# Nanobody substitutions against a HAD family hydrolase

The target was a HAD family hydrolase from Candidatus Competibacteraceae, and the binder was a 123-residue nanobody.

Target sequence: MDLVIFDCDGVLVDSEILALRVLERELARLLPDIDAAPLLHNTAGISTADILTMVQQRTGQTLPPGAVPAIIAAIDRALDEQVEPIPGARAAIEQIPTLKAVASNSSLASVRRSVRRASLADYFGDRLFSAELVANPKPAPDLYRYAAERLGVEASRCLVIEDSVSGVRAARAAGMAVIGFTGASHTPADQPQRLRDVGAAVVLNRMDTLPAWVNGWPSAA

Starting binder: QVQLVESGGGLVQAGGSLRLSCTASGRTSSNLITAWFRQAPGKERDRVSAILWDGFTIWYHDSVKGRFTISRDNAKNTVYLQMNSLKPEDTAVYYCAAVDTSNTNSPEVKTYWGQGTQVTVSS

The predicted pose of the binder on its target:
Amino acid sequence: MDLVIFDCDGVLVDSEILALRVLERELARLLPDIDAAPLLHNTAGISTADILTMVQQRTGQTLPPGAVPAIIAAIDRALDEQVEPIPGARAAIEQIPTLKAVASNSSLASVRRSVRRASLADYFGDRLFSAELVANPKPAPDLYRYAAERLGVEASRCLVIEDSVSGVRAARAAGMAVIGFTGASHTPADQPQRLRDVGAAVVLNRMDTLPAWVNGWPSAA
Amino acid sequence: QVQLVESGGGLVQAGGSLRLSCTASGRTSSNLITAWFRQAPGKERDRVSAILWDGFTIWYHDSVKGRFTISRDNAKNTVYLQMNSLKPEDTAVYYCAAVDTSNTNSPEVKTYWGQGTQVTVSS
């Protein structure tokens, strides 16, 4: 393998649990007559705007004007201030000598903040890629193809670390091998099988096992 | 314990073909990644090709792409490497390796290796 491409959210930073906590809090405040928590199960990989559309449709409740951008801004502030790294991510990345990059559906600004917050900036440098740079986000292959092309590495020599069905689909469509990761907080019990079903070669639930799989990778290198 | 047995090696003239087989037996999991490696005298072991248990995820080293084809027959627990348009530089001992993906709780990856089969391509 000549390039390892990490997803950011749910792989490097434990951002999804924090985003869900903020979303639940804001919905409780704005729609006090509903219990939003059950509606937020299994929303991984779904945008905040689409989740809020789903909540309004299922509950018959309407959010106030401007609520959607305000909730998104509250999530961004919480991520800036409170996001924690995935346990063992830095230690695992230190043990992987292969060239490394990040590819995320999040904004480039958000990716930069997350990487800095996790103390990983030195390992990635400027090799941070956002769906803002391409026509189609994950699950389309565009972002992973763009990252590999920008770094001059053939897709068959790339290994992707992903926590989402959407991300595994994107990497597989780009012709890249994928290690699934389920060690983030609030990972559904059936997530390992979901990731295997869409083409993850192996699914790991702890970062301390990742270096052995990456460095000893027997597959399509 | 998984055991891997390679077969199909031999001597062939340049431009010729061989088909290698790797049969897994013993205590196997359903989720083996299987790969072919080769080692020429005085050189490091190189990855040649790999196939995931799903039969769809396939990789080839650039030097063999278009000439070699990996496939699997799950009913026989066998992975094949069809080698066409062989060149003298393909001369090596070819090894089958398998990785059991069912035990991910250990920081160690358990890799099973075959004993190797000699492929010699004469000019």
């Amino acid at each position: 393998m000549d390039l390892v491409i990490f997803d950011c959210d749910g792989v490097l930073v434990d951002s999804e649990i924090l985003a869900l906590r903020v979303l639940e809090r804001e919905l409780a405040r704005l729609l006090p007559d509903i219990d939003a928590a059950p509606l937020l199960h299994n929303t991984a990989g779904i945008s905040t705007a689409d989740i809020l559309t789903m909540v309004q449709q299922r509950t018959g409740q309407t959010l106030p004007p401007g609520a959607v951008p305000a909730i998104i801004a509250a999530i961004d502030r919480a991520l800036d201030e409170q996001v924690e790294p995935i346990p063992g991510a830095r230690a695992a990345i230190e043990q992987i000598p292969t060239l490394k990059a990040v590819a995320s559906n999040s904004s480039l600004a958000s990716v930069r903040r997350s990487v800095r917050r996790a103390s990983l900036a030195d390992y990635f440098g400027d090799r941070l890629f956002s769906a803002e740079l391409v026509a189609n986000p994950k699950p389309a292959p565009d972002l992973y193809r763009y990252a590999a092309e920008r770094l001059g590495v053939e897709a068959s020599r790339c290994l992707v670390i992903e926590d989402s069905v959407s991300g595994v689909r994107a990497a597989r469509a780009a012709g890249m091998a994928v290690i699934g990761f389920t060690g983030a907080s609030h990972t559904p019990a059936d997530q390992p099988q979901r990731l295997r079903d869409v083409g993850a070669a192996v699914v790991l639930n702890r970062m301390d096992t990742l270096p052995a799989w990456v460095n000893g990778w027997p597959s399509a290198a | 314990q998984v055991q891997l047995v390679e077969s199909g090696g031999g001597l062939v003239q340049a431009g010729g073909s061989l088909r290698l087989s790797c049969t897994a037996s013993g205590r196997t999991s359903s989720n083996l990644i299987t790969a072919w490696f080769r080692q020429a005298p005085g050189k490091e072991r190189d990855r040649v090709s790999a196939i995931l248990w799903d039969g769809f995820t396939i990789w080839y080293h650039d030097s063999v792409k278009g000439r070699f084809t990996i496939s699997r027959d799950n009913a026989k627990n066998t992975v094949y490497l069809q080698m066409n348009s062989l060149k003298p530089e393909d001369t090596a001992v070819y090894y089958c390796a398998a990785v059991d993906t069912s035990n991910t709780n250990s920081p160690e990856v358990k890799t099973y290796w075959g004993q190797g089969t000699q492929v010699t391509v004469s000019s």

The site lay toward the target's C-terminus, spanning exposed arginines, a hydrophobic strand (V202 to L204), a helix bearing W213 and the tail from W217 onward. All structures and outcomes here are unverified model predictions, not measurements.

Numbering is sequential along each chain, with no antibody scheme. Each trial altered the reference, the best binder so far, which stayed unchanged unless stated.

## Trial 1: I to Q at position 33, D to T at 100

Binder I33 in CDR1 rested against target W217, and D100 in CDR3 grazed target W213. Predicted binding was reduced. No reliable pose emerged, possibly because polar glutamine suited the tryptophan ring less well, though neither substitution was tested alone.

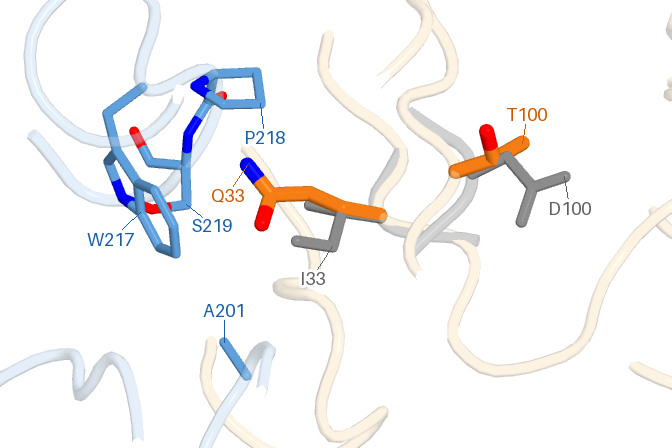
I to Q at 33 and D to T at 100 are overlaid on the reference pose near target W217 and P218, with old side chains gray, new ones orange and target residues blue. The close-ups each come from a single predicted structure, whose polar contacts are dashed; the text counts only contacts that most of the models share.

## Trial 2: I to F at position 58, D to S at 100, N to R at 105, V to L at 109

In CDR3, N105 hydrogen-bonded through its backbone to target R206, and V109 lay against target A212 and W213. Binder I58 and D100 made little contact. The variant was a poorer predicted binder. Its placement was uncertain, but an arginine near target R206 may have been repelled.

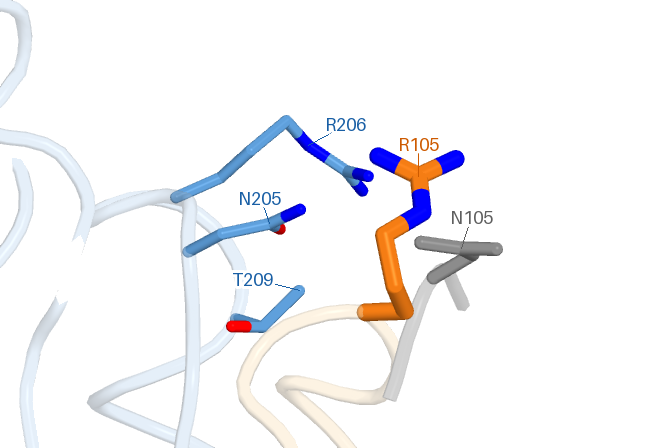
N to R at 105 is overlaid on the reference pose beside target N205 and R206.

## Trial 3: N to R at position 31, I to D at 33, A to V at 35, V to A at 99

Binder I33 and V99 covered target W217 and W213, respectively. A35 brushed target P218, and N31 had no steady partner. This set was computed to be unfavorable. The model could not place it confidently; a charge at 33 and a smaller residue at 99 plausibly weakened packing on the tryptophans.

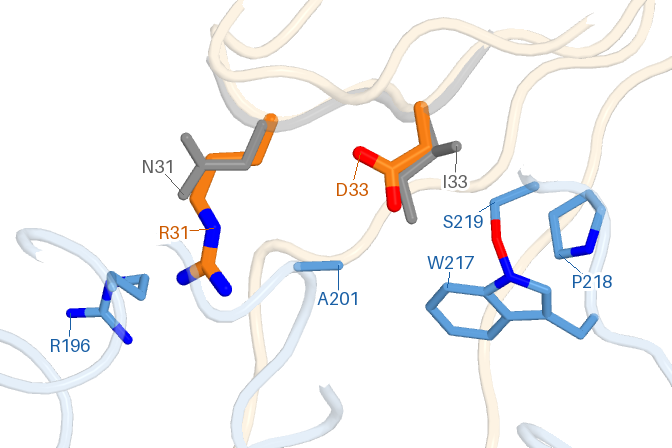
I to D at 33 and N to R at 31 are overlaid on the reference pose near target R196 and W217.

## Trial 4: T to W at position 101

Binder T101 in CDR3 sat against target V202 and W213. Its replacement was predicted to be damaging. No dependable pose remained, suggesting too little room for an indole ring.

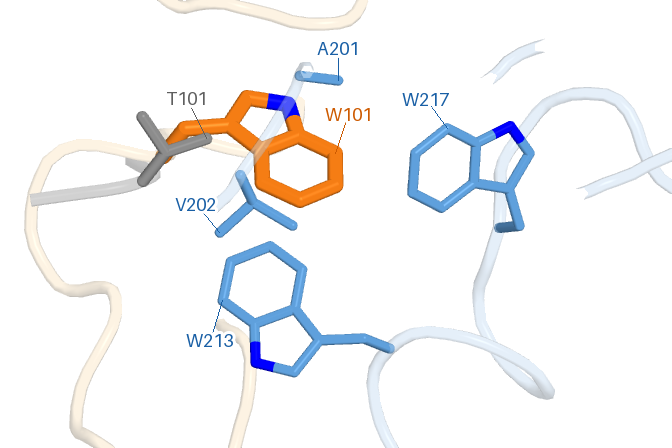
T to W at 101 is shown with target V202, W213 and W217.

## Trial 5: T to P at position 104

Binder T104 in CDR3 contacted target L204. Predicted binding was essentially unchanged, and the substitution was not kept. Proline made a backbone hydrogen bond to target W213, while binder T57 lost its packing against target R172, perhaps offsetting the gain.

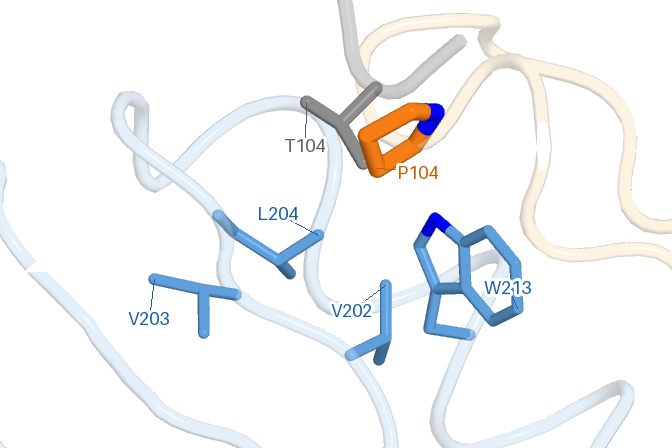
T to P at 104 is shown with target V202, V203, L204 and W213.

## Trial 6: S to G at position 106

Binder S106 in CDR3 only skimmed target T209. Glycine was predicted to be tolerated but was not adopted. The serine probably contributed little, although the variant's uncertain pose left this in doubt.

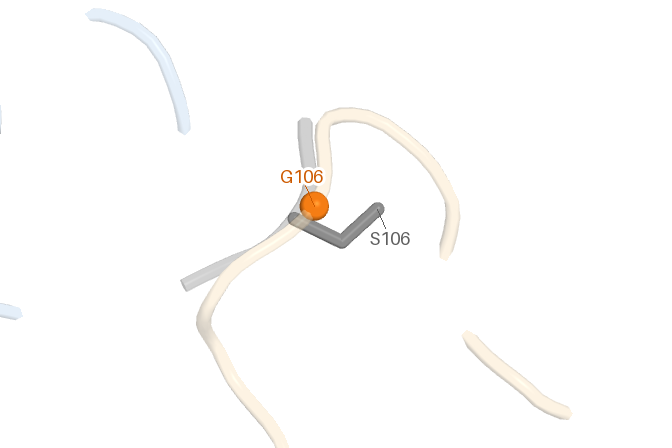
S to G at 106 is shown, with no target residue close enough to draw.

## Trial 7: W to Y at position 53, T to Y at 104

Binder W53 in CDR2 leaned on target R196, and T104 on target L204. By the model, the variant was less likely to bind. Its pose was unresolved, so a smaller ring against the arginine and crowding at the strand both remained possible causes.

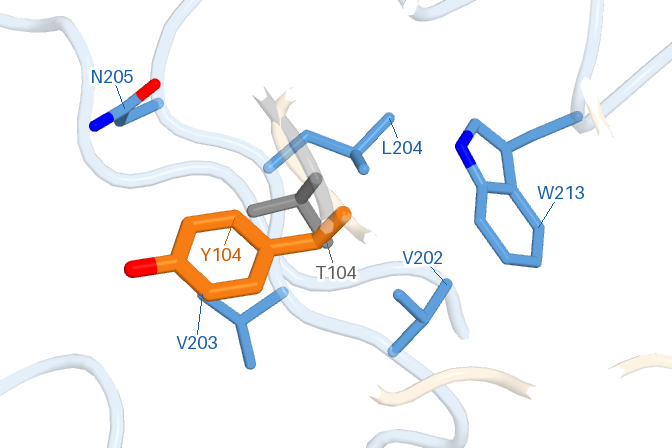
T to Y at 104 is shown beside target V202 to N205 and W213.

## Trial 8: T to S at position 57, W to F at 59

In CDR2, T57 packed against and hydrogen-bonded to target R172. Binder W59 contacted target S156 and hydrogen-bonded to its backbone. The pair was computed to be unfavorable. No clear pose formed; phenylalanine's lack of a hydrogen-bond donor may have contributed.

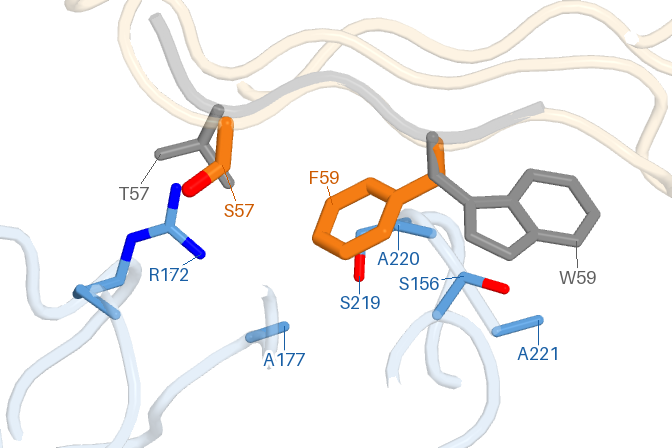
W to F at 59 and T to S at 57 are overlaid on the reference pose near target S156 and R172.

## Trial 9: D to F at position 100, T to W at 104, N to W at 105, S to Q at 106

Binder T104 and N105 engaged target L204 and R206, while D100 and S106 were peripheral. Predicted binding was reduced. The model found no convincing placement, perhaps because CDR3 could not accommodate so much aromatic bulk.

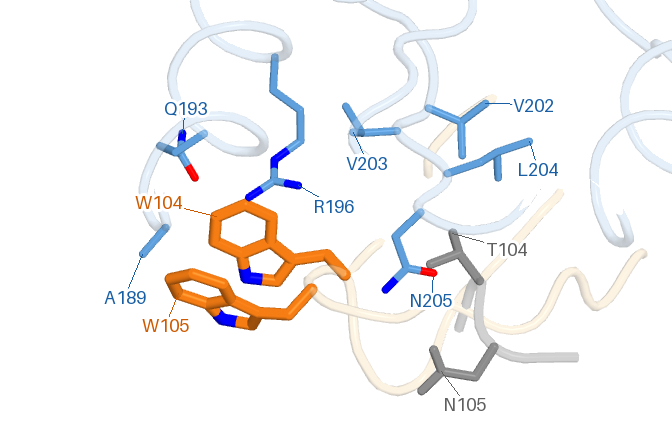
T to W at 104 and N to W at 105 are overlaid on the reference pose near target V202 to N205.

## Trial 10: A to L at position 35, A to Y at 50, L to V at 52, D to M at 100

Binder L52 in CDR2 touched target A201. A35 and A50 lay just within reach of target P218, and D100 of target W213. A poorer predicted binder resulted. With no trustworthy pose, crowding of the target's tail by the enlarged residues was only a possibility.

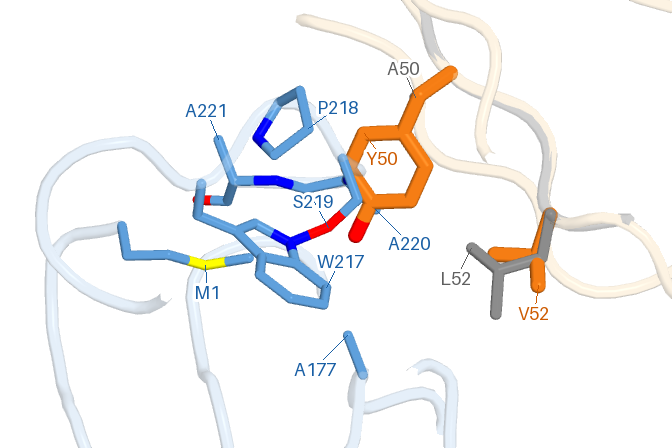
A to Y at 50 and L to V at 52 are overlaid on the reference pose near target W217 to A221.

## Trial 11: D to Y at position 100, T to I at 104, S to K at 106, P to Y at 107

Of these CDR3 residues, only T104 packed firmly, against target L204; P107 grazed target D208, T209 and A212. The combination was predicted to be damaging. It gave no reliable pose, and losing proline may have loosened the loop.

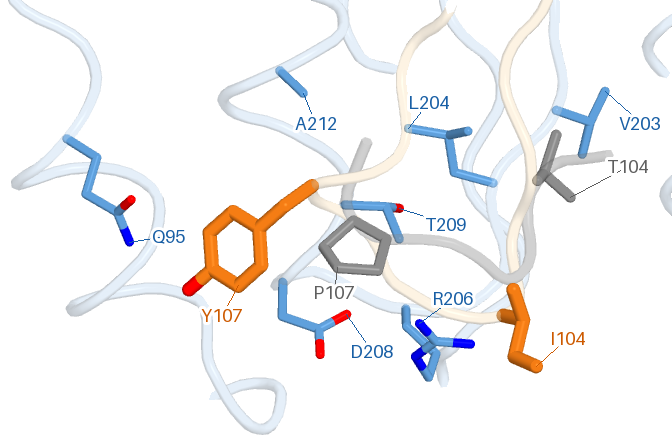
T to I at 104 and P to Y at 107 are overlaid on the reference pose near target L204, T209 and A212.

## Trial 12: T to I at position 57, D to Y at 100

Binder T57 hydrogen-bonded to target R172, and D100 lightly met target W213. The model rated this variant less likely to bind. Its pose was uncertain, and the contacts did not explain which substitution was responsible.

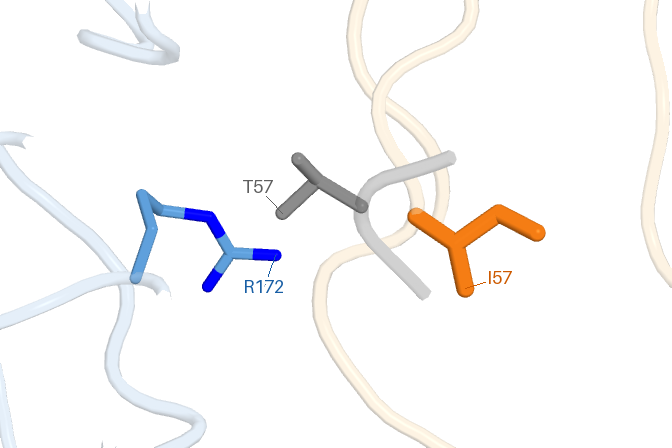
T to I at 57 is shown with target R172.

## Trial 13: N to D at position 31, T to Y at 57, V to I at 99, T to P at 104

Binder N31 lacked a steady partner, while T57, V99 and T104 met target R172, W213 and L204, respectively. Predicted binding was improved, and the variant became the reference.

Binder Y57 packed against target S156 and A177, hydrogen-bonding to the S156 backbone and to S219. I99 reached target P218 as well as W213. P104 lay on target V202 and V203, with a backbone hydrogen bond to W213, while D31 remained unpaired. Binder R47 gained hydrogen bonds to the target backbone at P218 and A220, and binder A50 settled against P218. A closer grip on the tail and strand may explain the gain, though no single substitution could be credited.

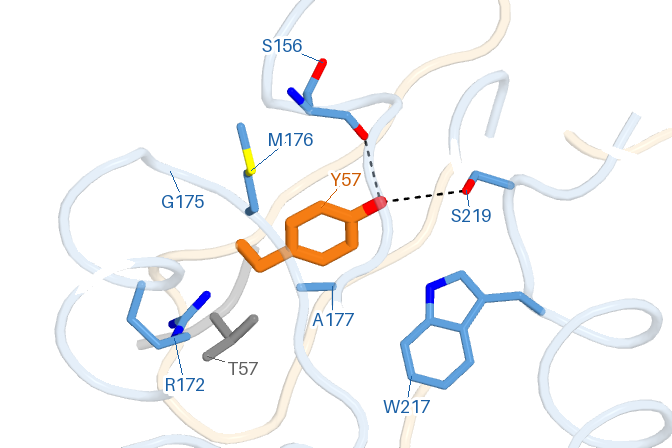
T to Y at 57 is shown with target S156, R172, A177 and S219.

## Trial 14: L to V at position 52, I to V at 58, P to L at 104, N to W at 105

Binder L52 contacted target A201, and I58 brushed target S156. P104 held the target's strand and W213, and N105 hydrogen-bonded to target N205 and R206. This set was computed to be strongly unfavorable. No credible pose survived, possibly because larger residues disrupted the fit of CDR3.

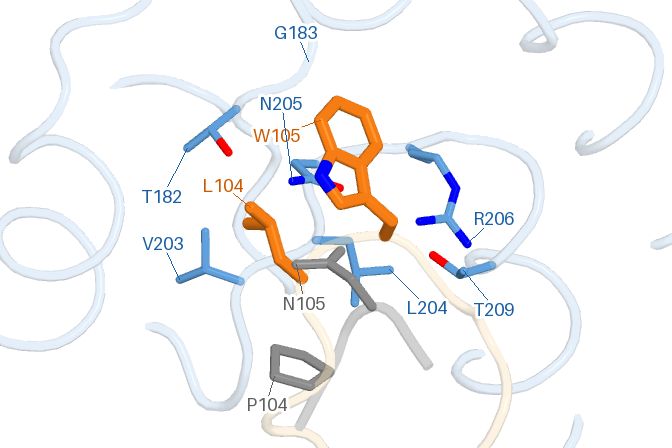
N to W at 105 and P to L at 104 are overlaid on the reference pose near target V203 to R206.

## Trial 15: Y to V at position 57, V to W at 109

Binder Y57 engaged target S156, A177 and S219, and V109 covered target A212 and W213. The variant was a far better predicted binder and became the reference.

V57 made no steady contact, but neighboring binder F56 now packed against target R172, G175 and M176. Removing tyrosine may have let CDR2 settle differently. Binder W109 touched only target A212, while binder R47 and I99 lost packing against target S219 and P218, respectively.

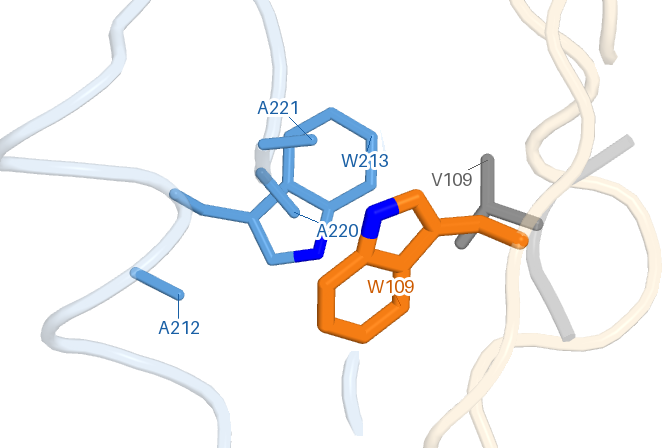
V to W at 109 is shown with target A212 and W213, the old binder overlaid on the new pose.

## Trial 16: W to V at position 109

Binder W109 rested on target A212 alone. Restoring valine was predicted to be advantageous and was kept. V109 again reached target W213, binder I99 regained target P218, and the backbone of binder S30 hydrogen-bonded to target R196. The smaller residue probably let the helix sit closer. This also indicated that the preceding gain came from valine at 57.

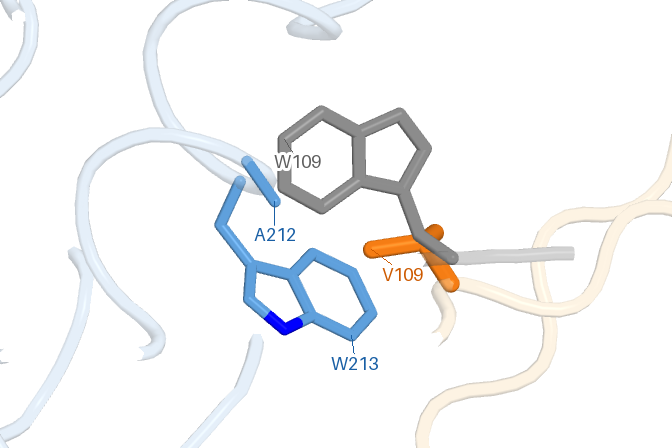
W to V at 109 is shown with target A212 and W213, the old binder overlaid on the new pose.

## The best design and what the target favored

Trial 16 gave the best design, a far better predicted binder than the start, with a confidently modelled interface. It carried N to D at position 31, T to V at 57, V to I at 99 and T to P at 104.

Final binder: QVQLVESGGGLVQAGGSLRLSCTASGRTSSDLITAWFRQAPGKERDRVSAILWDGFVIWYHDSVKGRFTISRDNAKNTVYLQMNSLKPEDTAVYYCAAIDTSNPNSPEVKTYWGQGTQVTVSS

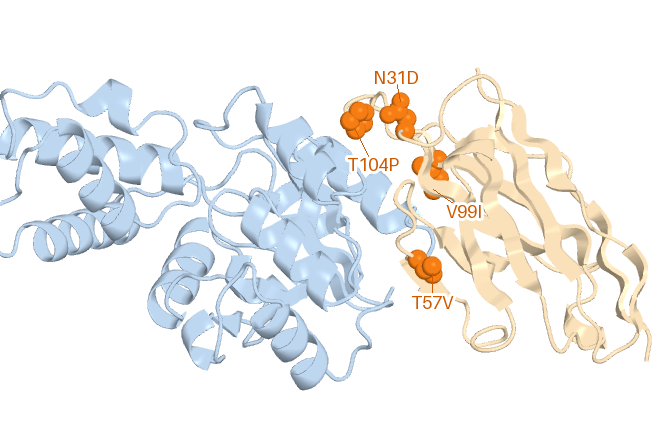
The final complex is shown with the target pale blue, the binder pale orange and side chains that differ from the start as orange spheres.

The predictions favored compact, largely nonpolar residues around the target's tryptophans: binder I99, T101 and V109 at W213, and I33 at W217. Binder P104 and N105 followed the target from V202 to R206, while A50 and R47 held its tail.

At the rim, the model favored aromatic packing and complementary charge. Binder W53 lay against target R196, and F56 against target R172 and G175 to A177. Binder D31, D54 and D62 formed salt bridges with target R196, R172 and R157, and binder K65 with target E154. At position 57, valine was preferred to tyrosine despite making no steady contact.

The clearest thing to avoid was tryptophan at 101 or 109. Variants with large aromatics at 104 or 105, polar residues at 33 or any replacement of D100 were also poorer predicted binders, although those substitutions were only tested in combination.